# An antibody Fv against ribosomal protein uL18

The target was large ribosomal subunit protein uL18 from Herminiimonas arsenicoxydans.

Target sequence: MDKKQSRLRRGRQTRAKIAELKVIRLAVHRTNLHIYASIIGPDAKILASASTAEAEVRKELAGQSGAGGNVAAAALVGKRVAEKALKAGIAEVAFDRSGFRYHGRVKAVAEAAREAGLKF

Starting heavy chain (HC) and light chain (LC), each numbered sequentially: VH: EVQLVQSGAEVKKPGSSVKVSCKASGGIFRYGIISWVRQAPGQGLEWMGGIDLDEGTTNYAQKFQGRVTITADESTSTAYMELSSLRSEDTAVYYCARMPLLEGIYLALETSWGQGTLVTVSS VL: NFMLTQPHSVSESPGKTVTISCTRSSGSITSKYVYWYQQRPGSAPTTVIYRDKQRASGVPDRFSGSIDSSSNSASLTISGLKTEDEADYYCQSGDPYDPYMVFGGGTKLTVL

Here is the predicted structure of the unmutated complex.
């Protein structure tokens, strides 16, 4: 079985379990320039999102400089997505690091989201 | 369902080391956290440390930092805990416990427990 | 880190209901999932409750878990108590991010 077929099979099993348990996910994706956080329902619909690509986040970060800018930006994204989720009545999620390691910007999103009140 | 089978009981002298194994079967070894938990006679459960099998990251309780080493071998689906500089107070049953992850996603599903390994430290 | 405090022992008669508490010392009990384990003498722990309230496979519905945010505690409730329920019970909190596992001190349940 090649890598693509194995990944697709595992992905189907994961999605089936998520649907069975009605799990809402906090999914994180990062690129060289941006970090994205999404609240995803068990039906795969996006219920809330935040990213460093948003104008409001860029505006808030514009007056900042220093070595921790990417981590600070990730924390802001984590706080914003959690606040949006809570306003939508979503307090409990499963953290999905989307294959990225739990450190740096990914960890900062998660920690800020927990500090803002999400359970995971 | 994953089953965890541990190595057999050991009798050790003070100052020596012990290495306990925990072999997983019936599931996917790579996705999970293996923790080691001990229980001295008449006492409660005490977390010693654990390993994230996918990332390879280890975390140790401060009490055991410097004496405990936790490793894993994916090719044999086996985790190991080694405790050095043994003392009589280390006499306990040592358990492995697995917290499953579904492709790295923590869903807080049932924990699996090994059967326990008695380690007796006596002169 | 935080600690989980349980009563040392509880006792109750067959057919009655017992509740075992698990109080978290710092931070909110709701921030992480709570597990409950049963341990009979000479045996490994087995999962009774996971995800705060979910019964493990094969666990009778007379076992239930609950969370009380106002007292910052979790509880295991066993109704219709049977002599085979006599065991030690441990609460545990934690996740794969840190810390992995924090155990309560354990509660000896005696069925009189």
């Amino acid at each position: 079985m090649d890598k693509k077929q194995s990944r697709l099979r595992r992905g189907r099993q994961t999605r089936a379990k998520i649907a069975e348990l009605k799990v809402i996910r906090l999914a994180v994706h990062r690129t060289n320039l941006h970090i994205y956080a999404s609240i995803i329902g068990p039906d795969a619909k996006i219920l809330a999102s935040a990213s460093t690509a948003e104008a409001e986040v860029r505006k808030e970060l514009a007056g900042q400089s220093g070595a921790g800018g990417n981590v600070a930006a990730a924390a802001l994204v984590g706080k914003r997505v959690a606040e949006k989720a809570l306003k939508a009545g979503i307090a409990e999620v499963a953290f999905d690091r989307s294959g990225f390691r739990y450190h740096g910007r990914v960890k900062a999103v998660a920690e800020a989201a927990r500090e803002a009140g999400l359970k995971f | 369902e994953v089953q965890l089978v541990q190595s057999g009981a050991e009798v050790k002298k003070p100052g020596s080391s012990v290495k306990v194994s925990c072999k997983a079967s019936g599931g996917i070894f790579r996705y999970g956290i293996i923790s080691w938990v001990r229980q001295a006679p008449g006492q409660g459960l005490e977390w010693m440390g654990g390993i994230d099998l996918d990332e390879g990251t280890t975390n140790y309780a401060q009490k055991f930092q410097g004496r405990v080493t936790i490793t894993a071998d994916e090719s044999t689906s086996t985790a190991y805990m080694e405790l050095s500089s043994l003392r009589s107070e280390d006499t306990a049953v040592y358990y492995c416990a697995r917290m499953p992850l579904l492709e790295g996603i923590y869903l807080a599903l049932e924990t699996s427990w090994g059967q326990g390994t008695l380690v007796t430290v006596s002169s | 880190n935080f600690m989980l405090t349980q009563p040392h022992s509880v006792s109750e008669s067959p057919g009655k209901t017992v509740t075992i508490s698990c109080t978290r010392s710092s931070g909110s009990i709701t921030s992480k999932y709570v597990y409950w384990y049963q341990q009979r003498p000479g045996s490994a722990p087995t999962t009774v409750i996971y995800r705060d309230k979910q019964r493990a496979s094969g666990v009778p519905d007379r076992f239930s878990g609950s969370i009380d945010s106002s007292s910052n505690s979790a509880s295991l409730t066993i109704s219709g108590l049977k002599t085979e329920d006599e065991a030690d019970y441990y609460c545990q909190s934690g996740d794969p991010y840190d810390p992995y596992m924090v155990f309560g001190g354990g509660t000896k349940l005696t069925v009189l």

All structures and effects on binding described here were predicted by computer rather than measured.

## The light-chain loops and CDR-H2

The first round made the mutation LC Y33R in CDR-L1, replacing a tyrosine that hydrogen-bonded to target Glu92 and lay against both Glu92 and Lys119. The variant scored below its parent, the starting design, and could not be placed reliably on the target. Arginine might have paired with Glu92, but it probably lost the ring's packing and brought a positive charge close to Lys119.

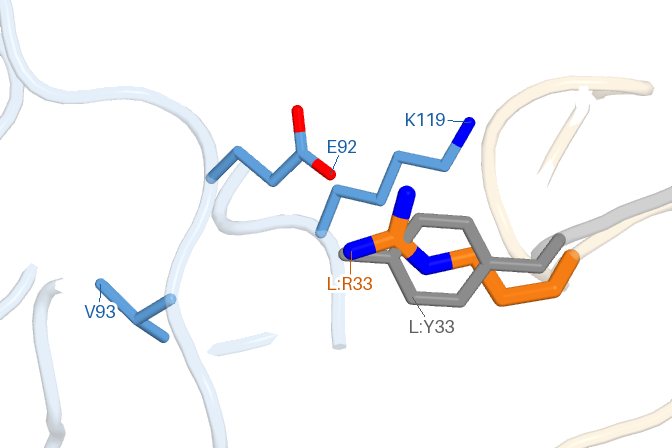
LC Y33R overlaid on the parent's pose, with the old side chain gray, the new one orange, and target Glu92, Val93 and Lys119 blue. Throughout, dashed lines are the polar contacts of just the one model drawn; the text follows the consensus of the predictions, so the two can differ.

Round 2 combined HC E55T and HC I105R. In CDR-H2, Glu55 formed a salt bridge with target Arg97 and hydrogen bonds with Arg101 and Tyr102, while Ile105 in CDR-H3 rested on target Asp96. This pair also scored below the parent. No dependable binding mode emerged, though removing an acid and adding a base plausibly suited this arginine-rich patch poorly.

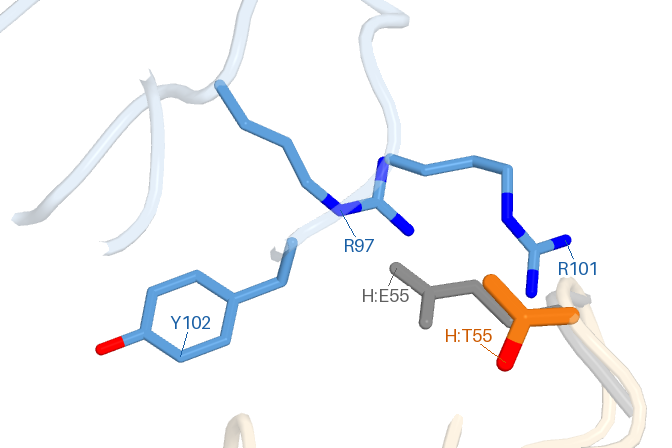
HC E55T overlaid on the parent's pose, beside target Arg97, Arg101 and Tyr102.

In round 3, HC L107I altered a contact with target Val23, and LC D95E lengthened an acid paired with target Arg114. The result was about level with the parent, which was retained. HC Ile107 touched Val23 and Ala94, and LC Glu95 kept the salt bridge, so both replacements apparently preserved the necessary chemistry.

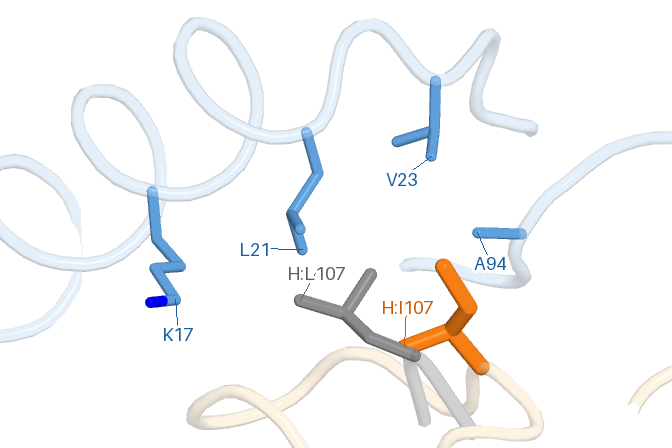
HC L107I among target Lys17, Leu21, Val23 and Ala94.

Round 4 introduced LC S31T and LC Y97L. The serine only grazed target Lys119 and Phe120, whereas the CDR-L3 tyrosine lay against target Phe95 and Tyr102. Scoring above the parent, this variant replaced it.

LC Leu97 kept both aromatic partners and added Phe120, which LC Thr31 merely brushed. HC Ile105 gained target Ile18 and Arg25, and HC Tyr106 made a backbone hydrogen bond with Phe95, although a few contacts elsewhere disappeared. Leucine may have fitted the aromatic cluster more comfortably, but neither mutation was tested alone.

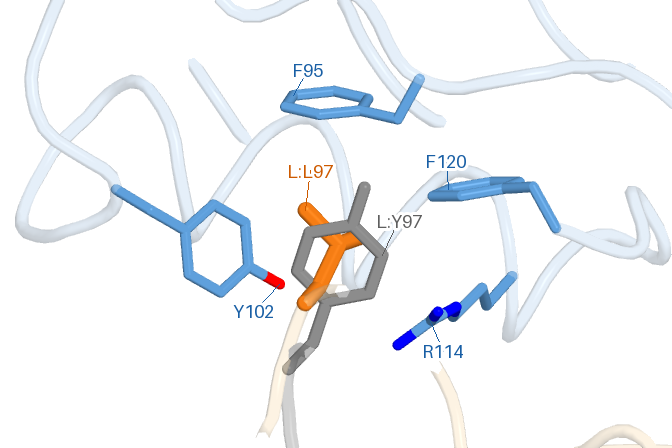
LC Y97L with target Phe95, Tyr102, Arg114 and Phe120.

## CDR-H3 and the surface around target Phe95

Round 5 paired HC Y106N with LC D52R. Besides its backbone bond, HC Tyr106 leaned on target Phe95 and Arg97 and hydrogen-bonded to the latter; LC Asp52 formed a salt bridge with target Lys119. The variant scored far below the parent. HC Asn106 kept only the backbone bond, LC Arg52 switched to target Glu92, and LC Tyr33 lost its contact with Lys119. The new charge pair apparently could not repay these losses.

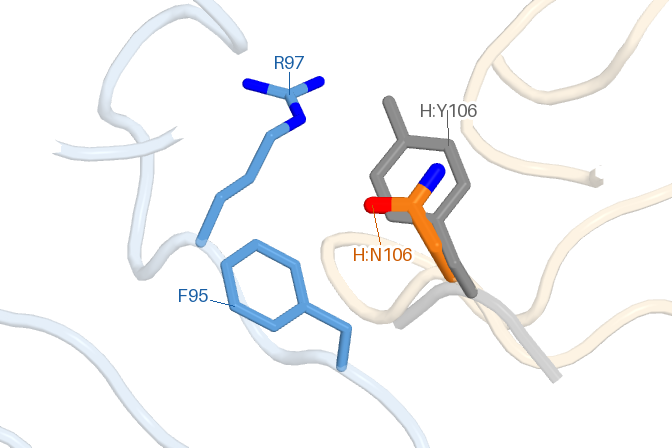
HC Y106N beside target Phe95 and Arg97.

HC Y106N returned in round 6 with HC G104Q, at a glycine that skimmed target residues 95 to 97. This combination scored below the parent. HC Gln104 reached Arg97, but Asn106 again offered only its backbone. Together, the two rounds suggested that the tyrosine ring mattered, without isolating its contribution.

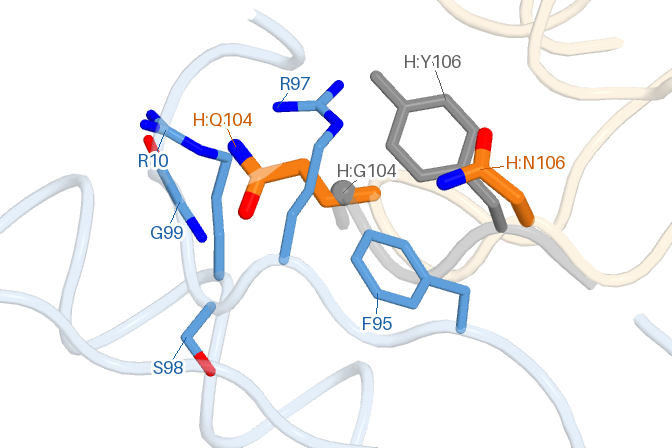
HC G104Q and Y106N near target Arg10, Phe95 and Arg97.

Round 7 made HC D54E, at an acid paired with target Arg97, and HC L102I, at a leucine touching target Lys17. The design came in below the parent. HC Glu54 bridged both Arg97 and Arg10, and HC Ile102 added target Leu21, while HC Ile105 lost Arg25. With the changes mostly gains, the contacts did not explain the decline.

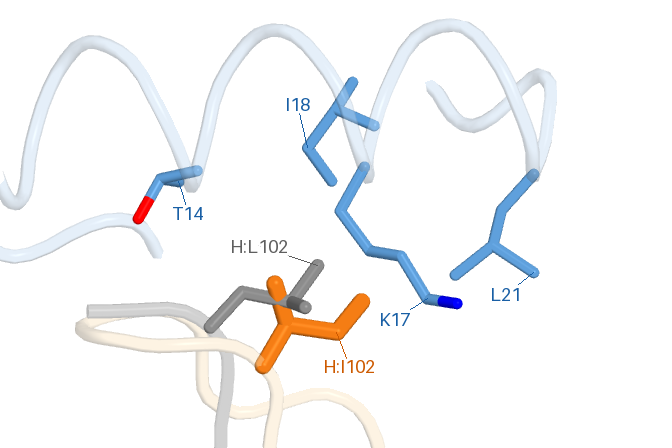
HC L102I with target Thr14, Lys17, Ile18 and Leu21.

In round 8, HC I105Y accompanied HC L107I. The isoleucine at 105 sat among target Ile18, Arg25 and Asp96, and the leucine at 107 touched Ala94. The variant scored far below the parent, with no trustworthy pose. Since L107I had been tolerated in round 3, crowding by the bulky tyrosine was the likelier cause.

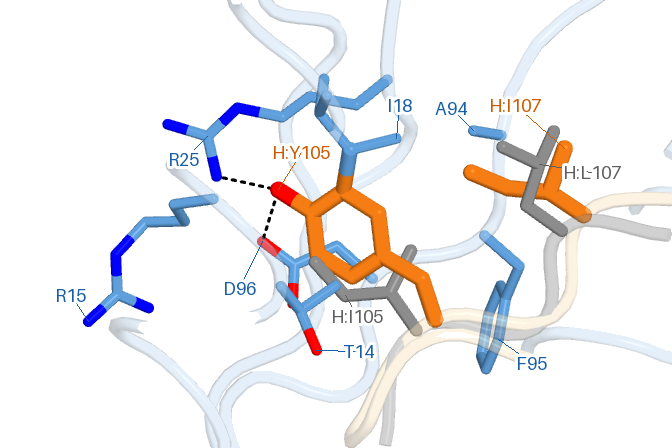
HC I105Y and L107I near target Ile18, Arg25, Ala94 and Asp96.

Round 9 tested HC M99I, at a position without lasting target contact. It scored on a par with the parent and was not kept. The isoleucine likewise made no steady contact. Elsewhere, HC Leu107 gained target Val23 and HC Tyr106 lost Arg97, with little apparent net effect.

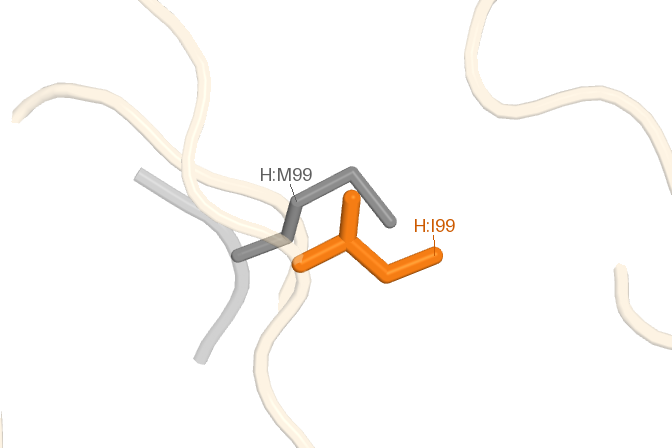
HC M99I, with no target residue near enough to be drawn.

Round 10 joined HC I105T, again beside target Ile18, Arg25 and Asp96, to LC R51Y, at a CDR-L2 arginine that now scarcely reached target Glu92. The pair fell far below the parent, and its placement was uncertain. A polar hydroxyl may have been unwelcome where isoleucine had packed, although the light-chain tyrosine could also have been responsible.

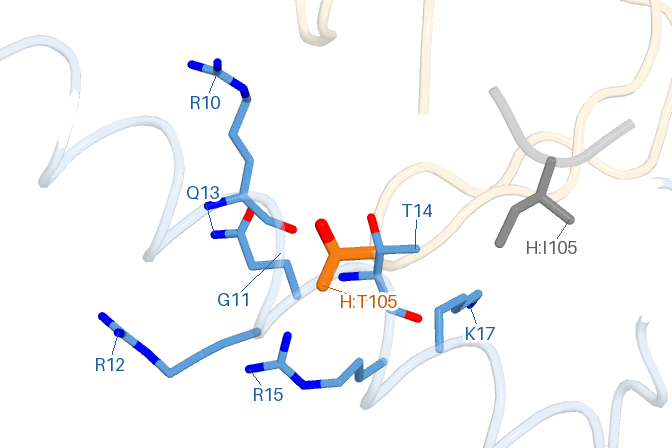
HC I105T overlaid on the parent's pose, with target residues including Arg10, Thr14 and Lys17.

## CDR-L1 near target Arg114 and Lys119

The sole mutation in round 11 was LC K32Y. The lysine made only glancing contact with target Lys119, and in the starting design it had stood near the like-charged Arg114. The variant scored above the parent and was carried forward.

LC Tyr32 lay against Arg114, as LC Thr31 now did too. LC Asp95 gained a hydrogen bond to target Tyr102, and HC Tyr106 left Arg97 and took over the Phe120 contact from LC Leu97. The likely benefit was twofold: a repelling charge was removed, and an aromatic ring supplied a broad surface for the arginine.

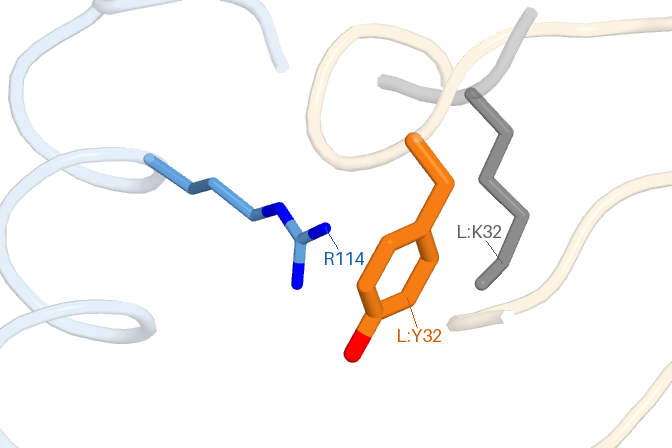
LC K32Y beside target Arg114.

Round 12 made LC T30S, where threonine hydrogen-bonded through its backbone to target Lys119. The score was essentially unchanged, and the parent stayed. Serine made the same bond, as expected for an interaction that did not use the side chain.

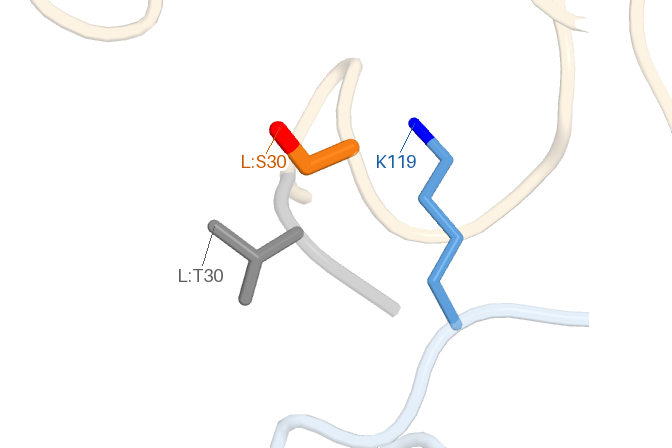
LC T30S beside target Lys119.

Round 13 combined HC I105H with LC T31E. The isoleucine contacted target Ile18, Arg25, Ala94 and Asp96, and the threonine touched Arg114. This design scored far below the parent. HC His105 lost Ala94, LC Glu31 formed no salt bridge and hardly met Arg114, and LC Asp95 lost its hold on target Tyr102. Either mutation could have been at fault; a nearby opposite charge did not ensure a pairing.

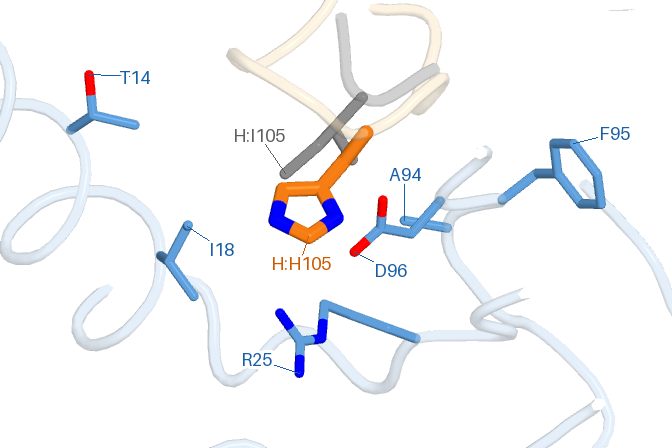
HC I105H among target Ile18, Arg25, Ala94 and Asp96.

## The heavy chain at target Arg97 and the Thr14 helix

In round 14, HC E55D shortened the acid that paired with target Arg97, lay along Arg97 and Arg101, and bonded to the Tyr102 backbone. It scored about even with the parent and was not adopted. HC Asp55 retained only the salt bridge, but HC Asp52 formed another with Arg97, perhaps compensating.

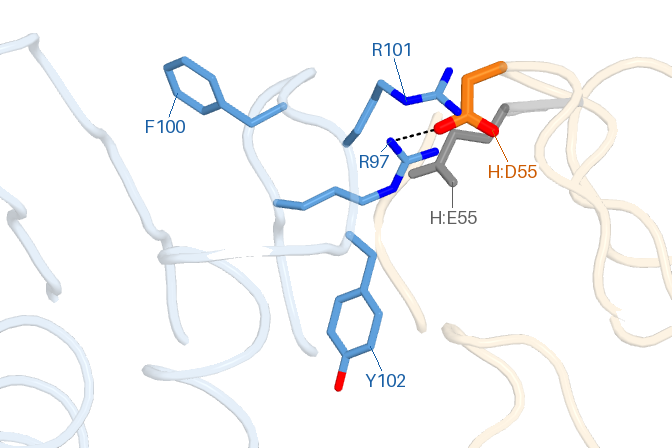
HC E55D with target Arg97, Phe100, Arg101 and Tyr102.

Round 15 tried HC I105V alone, trimming the side chain between target Ile18, Arg25, Ala94 and Asp96. The variant scored level with the parent, which remained in place. Valine kept Ile18 and Asp96 and exchanged the other two for Thr14. A smaller branched hydrocarbon thus seemed adequate here.

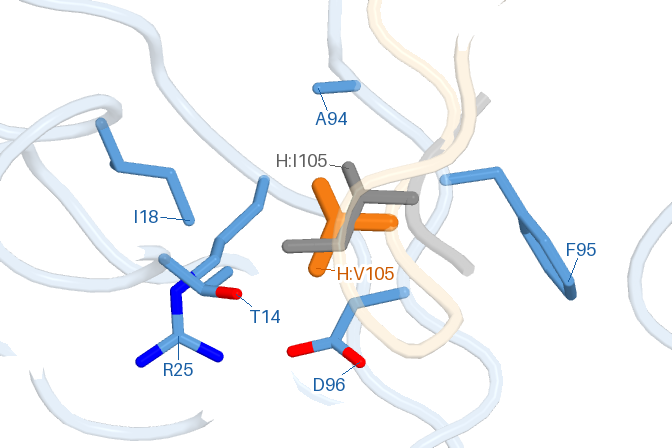
HC I105V among target Thr14, Ile18, Arg25 and Asp96.

Round 16 brought together HC Y31S and HC E103Y. The CDR-H1 tyrosine only brushed target Arg10, while the CDR-H3 glutamate touched and hydrogen-bonded to target Thr14. The pair scored above the parent and became the new one.

HC Tyr103 spanned Thr14 and Lys17 on the target helix, taking over the lysine contact from HC Leu102, and HC Ser31 had no steady partner. HC Asp52 gained a salt bridge to Arg97, and HC Tyr106 settled against Phe95. A ring lying along the helix was a plausible source of the gain, though removing HC Tyr31 may also have helped.

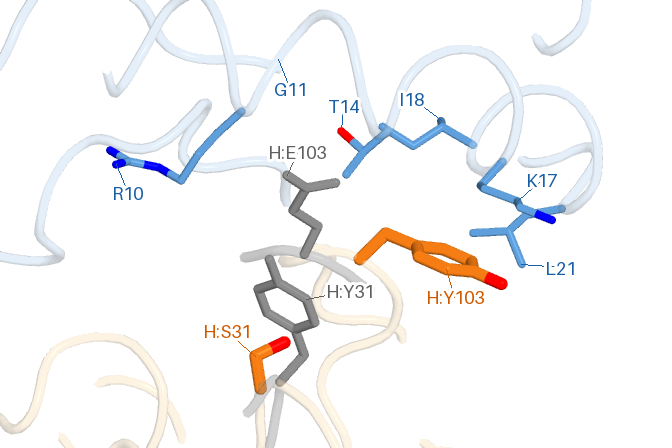
HC E103Y and Y31S near target Arg10, Thr14, Lys17 and Ile18.

Round 17 applied HC E55D and HC I105V together. The glutamate still engaged target Arg97, Arg101 and Tyr102, and the isoleucine touched Ile18 and Asp96. The result scored below the parent. HC Asp55 kept only its salt bridge, HC Val105 traded Asp96 for Ala94, and HC Leu102, Tyr106 and Leu107 each lost a packing contact. Two individually tolerated truncations may have added up, or the newer parent may have been less forgiving.

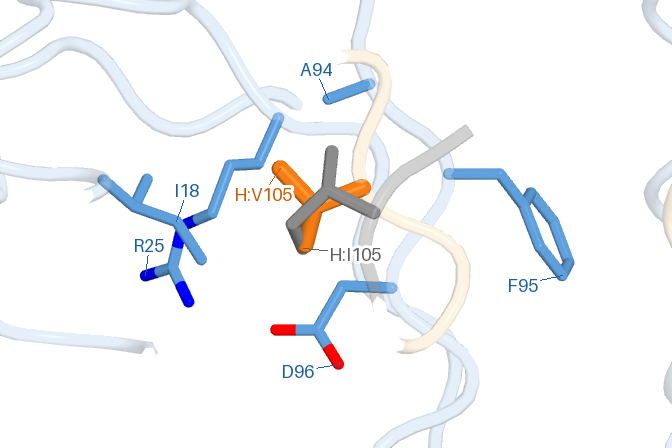
HC I105V with target Ile18, Arg25, Ala94 and Asp96.

## The interface as a whole

The best design came from round 16 and carried HC Y31S and E103Y with LC S31T, K32Y and Y97L. It scored far above the start, and its interface was predicted with confidence.

Final sequences: VH: EVQLVQSGAEVKKPGSSVKVSCKASGGIFRSGIISWVRQAPGQGLEWMGGIDLDEGTTNYAQKFQGRVTITADESTSTAYMELSSLRSEDTAVYYCARMPLLYGIYLALETSWGQGTLVTVSS VL: NFMLTQPHSVSESPGKTVTISCTRSSGSITTYYVYWYQQRPGSAPTTVIYRDKQRASGVPDRFSGSIDSSSNSASLTISGLKTEDEADYYCQSGDPLDPYMVFGGGTKLTVL

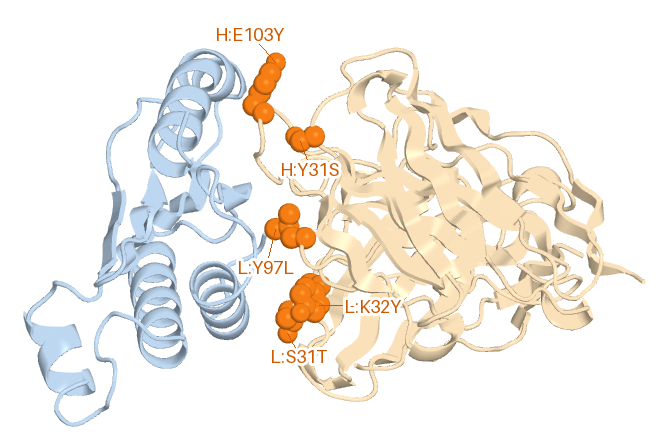
The final complex, with the target pale blue, the antibody pale orange and the mutated side chains as orange spheres.

The predictions favored acids facing the target's basic residues: HC Asp52, Asp54 and Glu55 around Arg97, LC Asp52 at Lys119, LC Asp95 at Arg114 and LC Asp98 at Lys107. They also favored aliphatic side chains for packing, with HC Leu102 on Leu21, HC Ile105 on Ile18, HC Leu107 on Val23 and Ala94, and LC Leu97 on Phe95 and Tyr102.

Tyrosines completed the preferred surface. HC Tyr103 covered the helix, HC Tyr106 met Phe95 and Phe120, LC Tyr33 bonded to Glu92, and LC Tyr32 lay on Arg114, the only gain traced to a single mutation. LC position 30 bonded through its backbone and accepted serine or threonine.

The predictions disfavored arginine at LC position 33. On the evidence of paired mutations, they also argued against bulky or polar residues at HC 105, losing the ring at HC 106, reversing the charge at LC 52, and shortening HC 55 and 105 together.